A phenylalanine sits on one strand of this target, a bacterial sensory transduction regulator from the Bacteroidota/Chlorobiota group, with a glutamate and a tyrosine close by. A 69-residue minibinder lays its helix across this patch and the neighboring strands. All structures and binding effects described here are inferred by computation, not observed in experiments.

Target sequence: MSHLDYIRTVEDAFKKLGINPNDAKAPIQGAWIFKRGSATIRVMLNSTPTSEGEQKTLAMMAHISEMPRRKQRQFFRRLLEMNSSFITERFEIFDNEIYLTASRYLEGLDSDEVVDMMKEISETADFVDDRIKKEFADAFGPPQPKSKK

Starting binder: MKDKNKRILEVEVKMKDPNGKDLIARGRVEIDGKDGKLTVEIIGKPSNPASAQRILDFLLSTVLDRLAR

Here is the predicted structure of the unmutated complex.
């Protein structure tokens, strides 16, 4: 498959989800942004040079939260437990913030697989945002100073 | 040549690889009208191709977030 063929594969998946691909396109070829509920999902085609040639992938990312200020051990355990229930996605830490990510090789990718990835990440991100607000609400503490006014 | 419709965005992101070493990725995006060209540099030696892929994905995700603002 060519790079253009993979772009068409991703855009066909957007159409199957009822999202106009032109509305999702970013101003960088092979990148899209879409929203589902409270979640914003970034969809990206990438190539990484390796010693054996290029590694071509589809990646999706959703920002989940800043790093919690408290209860980090319990928080990370909870995320690791959730990771074991996912098929294509996982929680990760990037630059001291929490992300939900999915990725796979482009070889053999079809649009139904892209739809499955989009559904899983967007549903998980939307669900987890609500759950984190309830389960770990005190871990993120307000940034308010202790000043009395 | 002129910067009327040209937009330049520079982004730096950071992650630890599986061996605990810091990786830094820098991206420069030049947008001329509706065309975006991303140039990337990874600083540090990734432990494996997956680590390189993850920091590049994170870099691009961060670029997309900045462009949407």
């Amino acid at each position: 498959m060519s790079h253009l063929d993979y772009i068409r594969t991703v855009e066909d998946a957007f159409k199957k989800l009822g999202i106009n691909p032109n509305d999702a396109k970013a101003p960088i070829q092979g990148a899209w942004i879409f929203k589902r509920g409270s979640a914003t999902i970034r969809v990206m085609l990438n190539s990484t040079p390796t010693s054996e040639g290029e590694q071509k992938t589809l990646a999706m990312m959703a920002h989940i939260s800043e790093m919690p200020r408290r209860k980090q051990r319990q928080f990370f355990r909870r995320l690791l437990e959730m990771n074991s229930s996912f098929i294509t996605e996982r929680f990760e830490i990037f630059d001291n913030e929490i992300y939900l990510t999915a990725s796979r090789y482009l070889e053999g990718l079809d649009s139904d697989e892209v739809v499955d990835m989009m559904k899983e990440i967007s549903e998980t991100a939307d669900f987890v945002d609500d759950r984190i607000k309830k389960e770990f609400a005190d871990a993120f503490g307000p940034p308010q100073p202790k000043s009395k006014k | 040549m002129k910067d009327k419709n040209k937009r330049i965005l520079e982004v730096e992101v950071k992650m630890k690889d599986p061996n605990g070493k810091d990786l830094i990725a820098r991206g420069r995006v030049e947008i001329d009208g509706k065309d975006g060209k991303l140039t990337v540099e990874i600083i540090g030696k990734p432990s494996n191709p997956a680590s390189a892929q993850r920091i590049l994905d994170f870099l691009l995700s961060t670029v997309l977030d900045r462009l949407a603002r």

In the starting model, the binder's R54 and F58 lie against that phenylalanine, target F94, while its L60, S61 and L64 cover target M44. The binder's D57 hydrogen-bonds to target N46, and its D65 forms a salt bridge with target R42. Each step mutates the parent, the best design so far. Mutations are always in the binder, and target residues are marked as such.

Would you estimate that D35A, L56F and L60S improve, impair or maintain binding? They likely impair it greatly, and the variant cannot be placed reliably on the target. In the parent, D35 only grazes target P27 and L56 grazes target N46 and T48, while L60 rests on target M44. A polar serine may suit that methionine poorly, or the phenylalanine may crowd the helix. The starting design remains the parent.

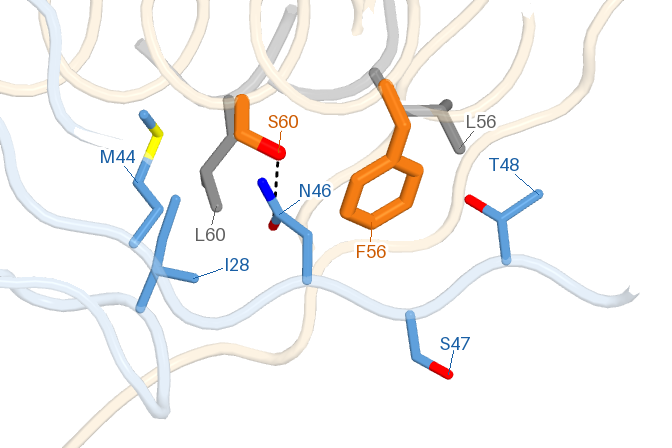
L60S and L56F near target M44, N46 and T48, with old side chains gray, new ones orange and target residues blue. Throughout, dashed lines are the polar contacts of just the one model drawn; some don't hold up in repeat predictions, and the text doesn't count them.

How does the K37I, P49K, A50E, Q53V variant bind compared with the parent? It is predicted to bind more tightly. P49 touched only target T50, whereas the longer K49 also reaches target Q55 and forms a salt bridge with target E52. V53 keeps the glutamine's contact with target T57 and adds target T48 and Q55, plausibly because its branched hydrocarbon fits against threonine methyl groups. E50 only brushes target Y105, and position 37 has no lasting contact before or after. The credit cannot be divided, and all four mutations are carried forward.

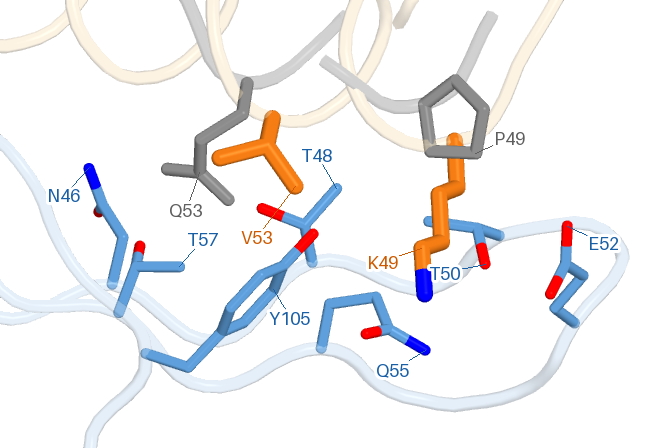
Q53V and P49K beside target T48, T50, E52, Q55 and T57.

What's the binding verdict on L56M, F58L, L60I and D65F? Unfavorable: much weaker predicted binding. F65 still touches target R42 but has no charge to make the aspartate's salt bridge. L58 keeps target F94 and picks up Y99, losing the ring's contacts with target M61 and E92. I60 holds target M44 but lets go of I28, and M56 rests on target T48 as leucine did. The lost charge pair and aromatic ring are plausible causes. The parent stays.

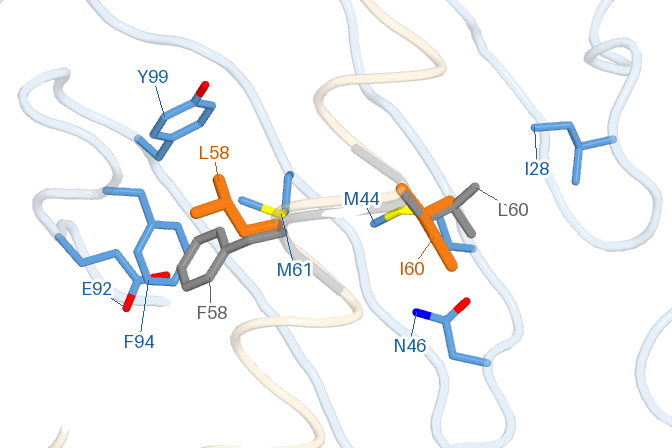
F58L and L60I with target I28, M44, M61, E92, F94 and Y99.

Do I31N, K34P, R54F and D57S strengthen binding? No, predicted binding gets far weaker, and no dependable complex emerges. In the parent, strand residue I31 lies on target P27, which K34 only skims. On the helix, R54 pairs with target E92, although it also sits near the like-charged target R90, and D57 meets target N46 and A59. Phenylalanine cannot replace the salt bridge, and asparagine is a polar substitute for a greasy contact, so several losses may add up. None of the four is kept.

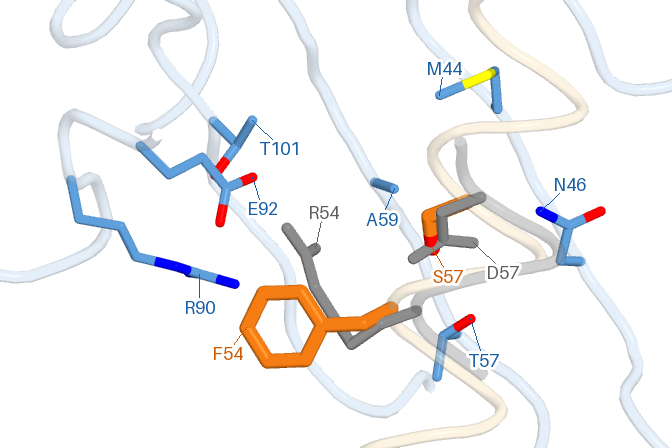
R54F and D57S, laid onto the parent's pose, near target N46, A59, R90 and E92.

Are K34L, A52S and D57S likely to improve, impair or maintain binding? They likely impair it. S57 preserves the hydrogen bond to target N46 but loses the aspartate's contact with target A59, perhaps because it is too short. Positions 34 and 52 stay at the fringe, by target P27 and T48 respectively. Elsewhere, the binder's I31 leaves target P27 and its V53 leaves target Q55. The parent is unchanged.

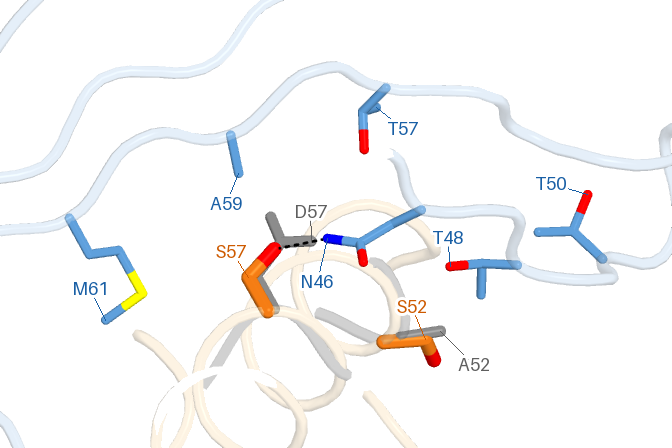
D57S and A52S near target N46, T48, T50 and A59.

How does the A52L, D57S, L60H variant compare with the parent? It is expected to bind more weakly. S57 again keeps target N46 and loses A59. L52 settles on target T48, which alanine only grazed, but the binder's V53 loses that same threonine. H60 stays on target M44 and trades the leucine's contact with target I28 for a hydrogen bond to target N46. The binder's loop gains bonds to target K25 and Q29, yet these gains apparently fail to offset the lost packing. The variant is dropped.

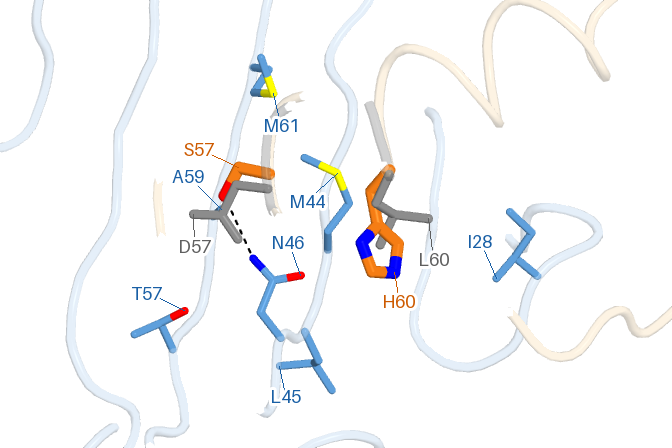
D57S and L60H with target I28, M44, N46 and A59.

What's the verdict on A52E, R54A, L56Y and D65Y? Unfavorable: binding is predicted to be far weaker, with no trustworthy placement. R54A and D65Y remove the charges that paired with target E92 and R42. The other two put larger side chains beside target T48, which A52 skimmed and L56 rested on. Lost salt bridges and crowding could both contribute, and the parent stands.

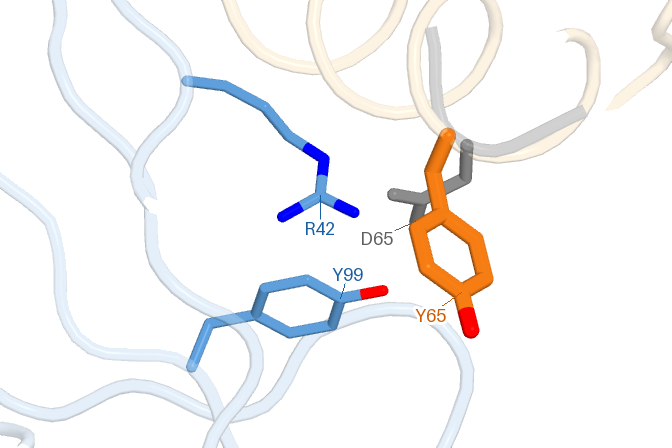
D65Y, laid onto the parent's pose, beside target R42 and Y99.

Do E50Q, L60Q, L64Y and D65N strengthen the binder's hold? No, predicted binding falls sharply, and the model finds no convincing arrangement. In the parent, E50 is marginal at target Y105, but L60 covers target I28 and M44, L64 nestles among target A31, R42 and M44, and D65 pairs with that arginine. The mutations bring polar groups to a largely greasy patch and neutralize the neighboring charge, which may explain the drop. They are set aside.

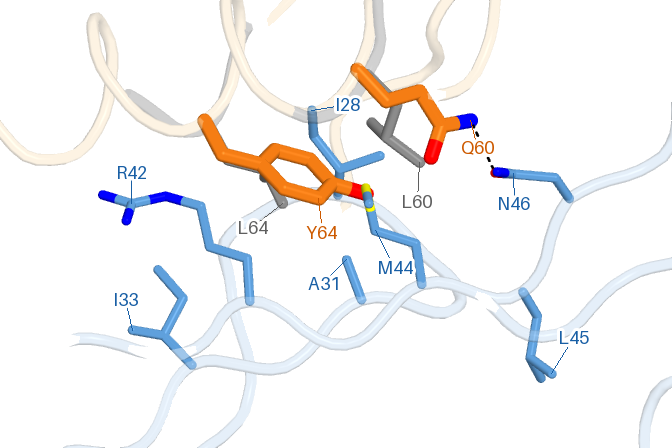
L64Y and L60Q among target I28, A31, R42 and M44.

Would you expect D35E, D57N and L60A to improve, impair or maintain binding? They likely improve it. D35 hardly reached target P27, but the longer E35 forms a salt bridge with target K25 and lies along target P27, I28 and Q29. Next door, the binder's G36 adds a backbone hydrogen bond to target Q29. N57, about the size of aspartate, keeps both target N46 and A59. A60 retains target M44 and gives up I28, which the binder's V63 now touches, so leucine's bulk seems dispensable here. No mutation is tested alone, and the three together make the new parent.

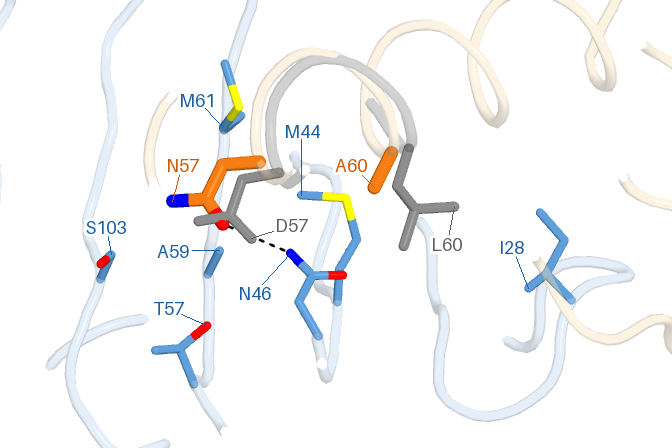
D57N and L60A near target I28, M44, N46 and A59.

How does the G36A, V53T, F58K variant bind relative to this parent? It is predicted to bind much more weakly. A36 leans on target P27 and keeps its backbone bond there, but loses the one to target Q29, and the binder's E35 stops packing along that loop. T53, a polar counterpart of valine, now only grazes target T48 and T57. K58 touches target F94 and hydrogen-bonds to Y99, where the ring packed against both and against target D95. Each change seems to loosen a snug fit, and none is kept.

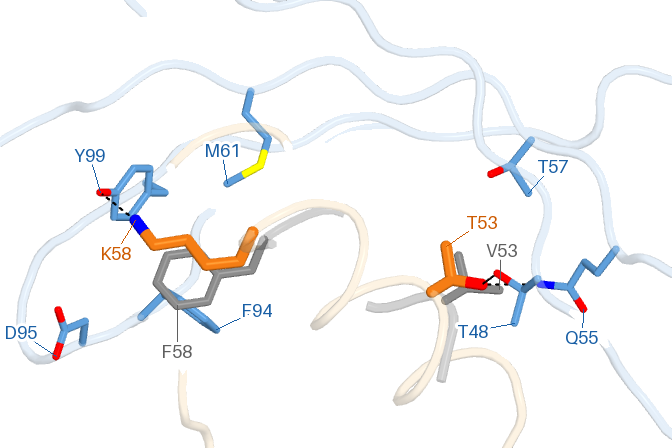
F58K and V53T with target T48, T57, F94, D95 and Y99.

What's the binding verdict on V40I, L56Y, N57Q and L64Q? Unfavorable: weaker predicted binding. Q64 keeps target A31 and R42 but loses the hydrophobic I28 and M44 that leucine covered. Q57 stays on target A59 while its hydrogen bond moves from target N46 to T57. Y56 shifts from target N46 and T48 to target S47, T48 and P49, and I40 loses valine's faint contacts with target S47 and P49. The lost greasy packing at position 64 is one plausible cause. The parent holds.

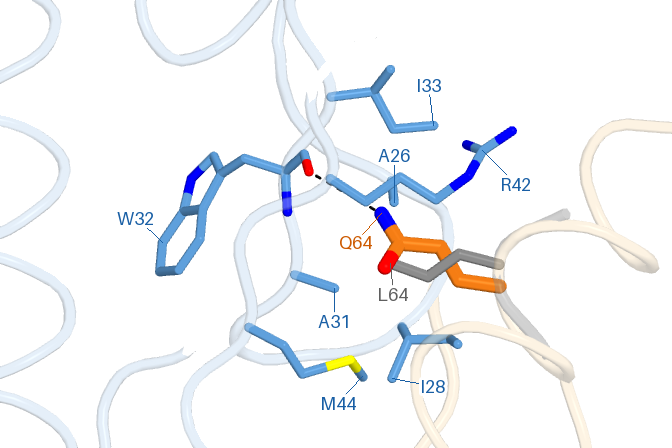
L64Q among target I28, A31, R42 and M44.

Do V40A, L56V, L64F and L67D strengthen binding? No, the prediction is weaker binding. F64 spreads onto target A26 and I33 and keeps A31, R42 and M44, but leaves target I28. D67 abandons the leucine's contacts with target P27 and I28, a nonpolar surface that offers a carboxylate little. V56 keeps target N46 and T48, and position 40 remains marginal at target P49. The ring's wider reach does not appear to make up for uncovering that loop, so the parent stays.

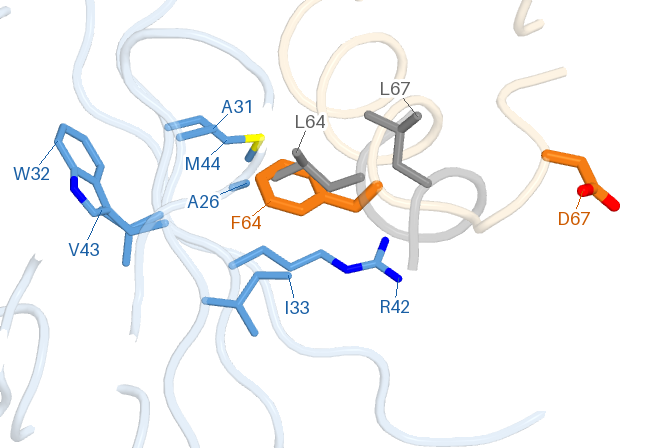
L64F and L67D with target A26, A31, I33, R42 and M44.

Are E35S, L38A, V63S and L64M likely to improve, impair or maintain binding? They likely impair it severely, leaving no reliable model of the complex. All four parent residues meet target I28, although L38 does so only lightly. Serine at 35 also cannot form the salt bridge with target K25. Thinning the cover on this loop from several sides may be the problem, so even the mild L64M cannot be judged separately. The variant is discarded.

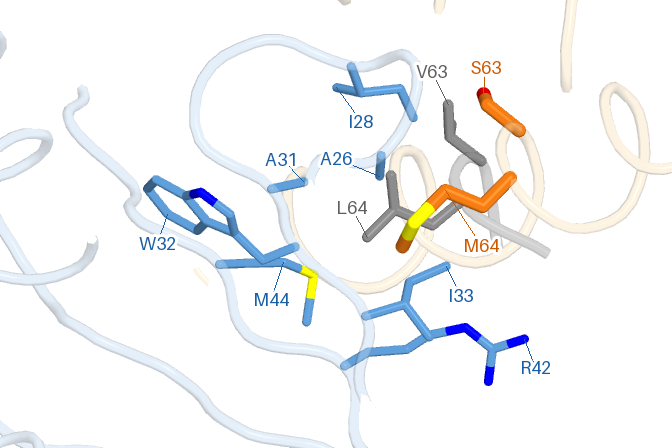
L64M and V63S near target I28, A31, R42 and M44.

How does the E35T, R54K, F58Y variant compare with the parent? It is predicted to bind far more weakly, and its position on the target is uncertain. Threonine lacks the reach and charge that E35 brought to target K25. The other mutations look conservative, but they alter both R54, which meets target E92 and F94, and F58, which meets target F94, D95 and Y99. That patch may be particular about shape, though E35T could also account for the loss. The parent is retained.

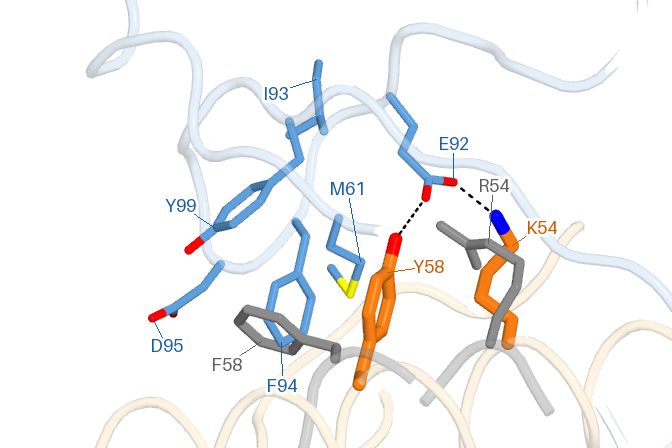
F58Y and R54K beside target E92, F94, D95 and Y99.

What's the verdict on K34Y, I37T and R54G? Unfavorable: binding is expected to weaken. G54 loses the salt bridge with target E92 and scarcely meets target F94, and glycine also tends to destabilize a helix. Y34 only skims target P27, as lysine did, while T37 loses a faint touch on target Q29. The binder's E35 and V63 slip off target I28. The missing arginine is the most direct explanation, though it is not isolated. The parent stays.

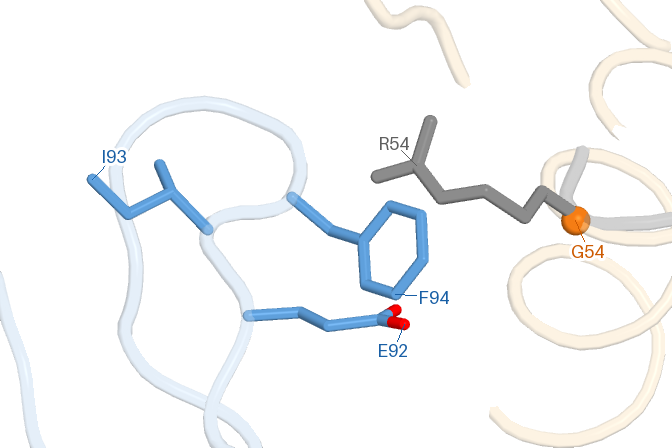
R54G next to target E92, I93 and F94.

Do N19D, D32R and L56A strengthen binding? Yes, they are predicted to strengthen it. Positions 19 and 32 have no lasting target contact before or after, so contacts cannot explain any part they play. A56 keeps target T48 and gives up the leucine's contact with target N46, while the binder's I42 now rests on target P49 and its L38 on target I28. The smaller side chain may let the binder settle closer, consistent with the poorer predictions for variants carrying phenylalanine, methionine, tyrosine or valine here. All three mutations are carried forward.

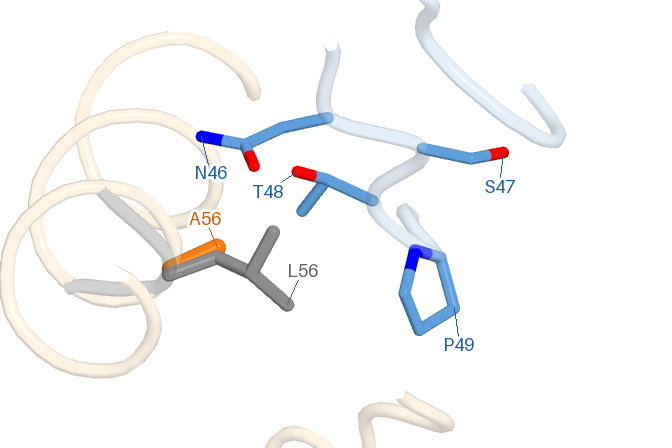
L56A beside target N46, S47, T48 and P49.

This variant is the best design overall. It is predicted to bind far better than the start, with a confidently modeled interface, and carries N19D, D32R, D35E, K37I, P49K, A50E, Q53V, L56A, D57N and L60A.

Final binder: MKDKNKRILEVEVKMKDPDGKDLIARGRVEIRGKEGILTVEIIGKPSNKESAVRIANFLASTVLDRLAR

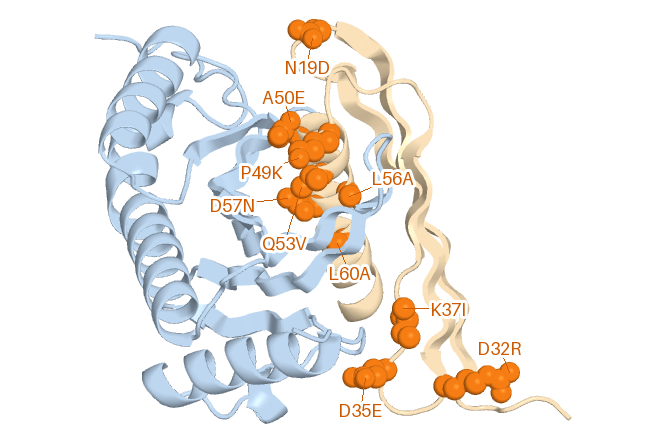
The final complex, with the target pale blue, the binder pale orange and side chains that differ from the start as orange spheres.

Because mutations come in groups, the preferences at single positions are inferences. On the binder's helix, the predictions favor arginine at 54 for target E92 and F94, phenylalanine at 58 for target F94 and Y99, and aspartate at 65 for target R42. Leucine at 64 covers target I28, A31 and M44, with V63 and L67 adding hydrophobic cover on the target's loop. Asparagine at 57 has the length to meet both target N46 and A59, and alanines at 56 and 60 are enough on either side of it. Near the start of the helix, valine at 53 suits target T48 and T57, and lysine at 49 pairs with target E52. In the binder's loop, glutamate at 35 reaches along target P27 to Q29, and glycine at 36 bonds to that backbone.

The predictions argue against removing the charges at 54 and 65, replacing the phenylalanine at 58, shortening 57 to serine, adding bulk at 56, and putting polar side chains at 53, 60, 63, 64 or 67.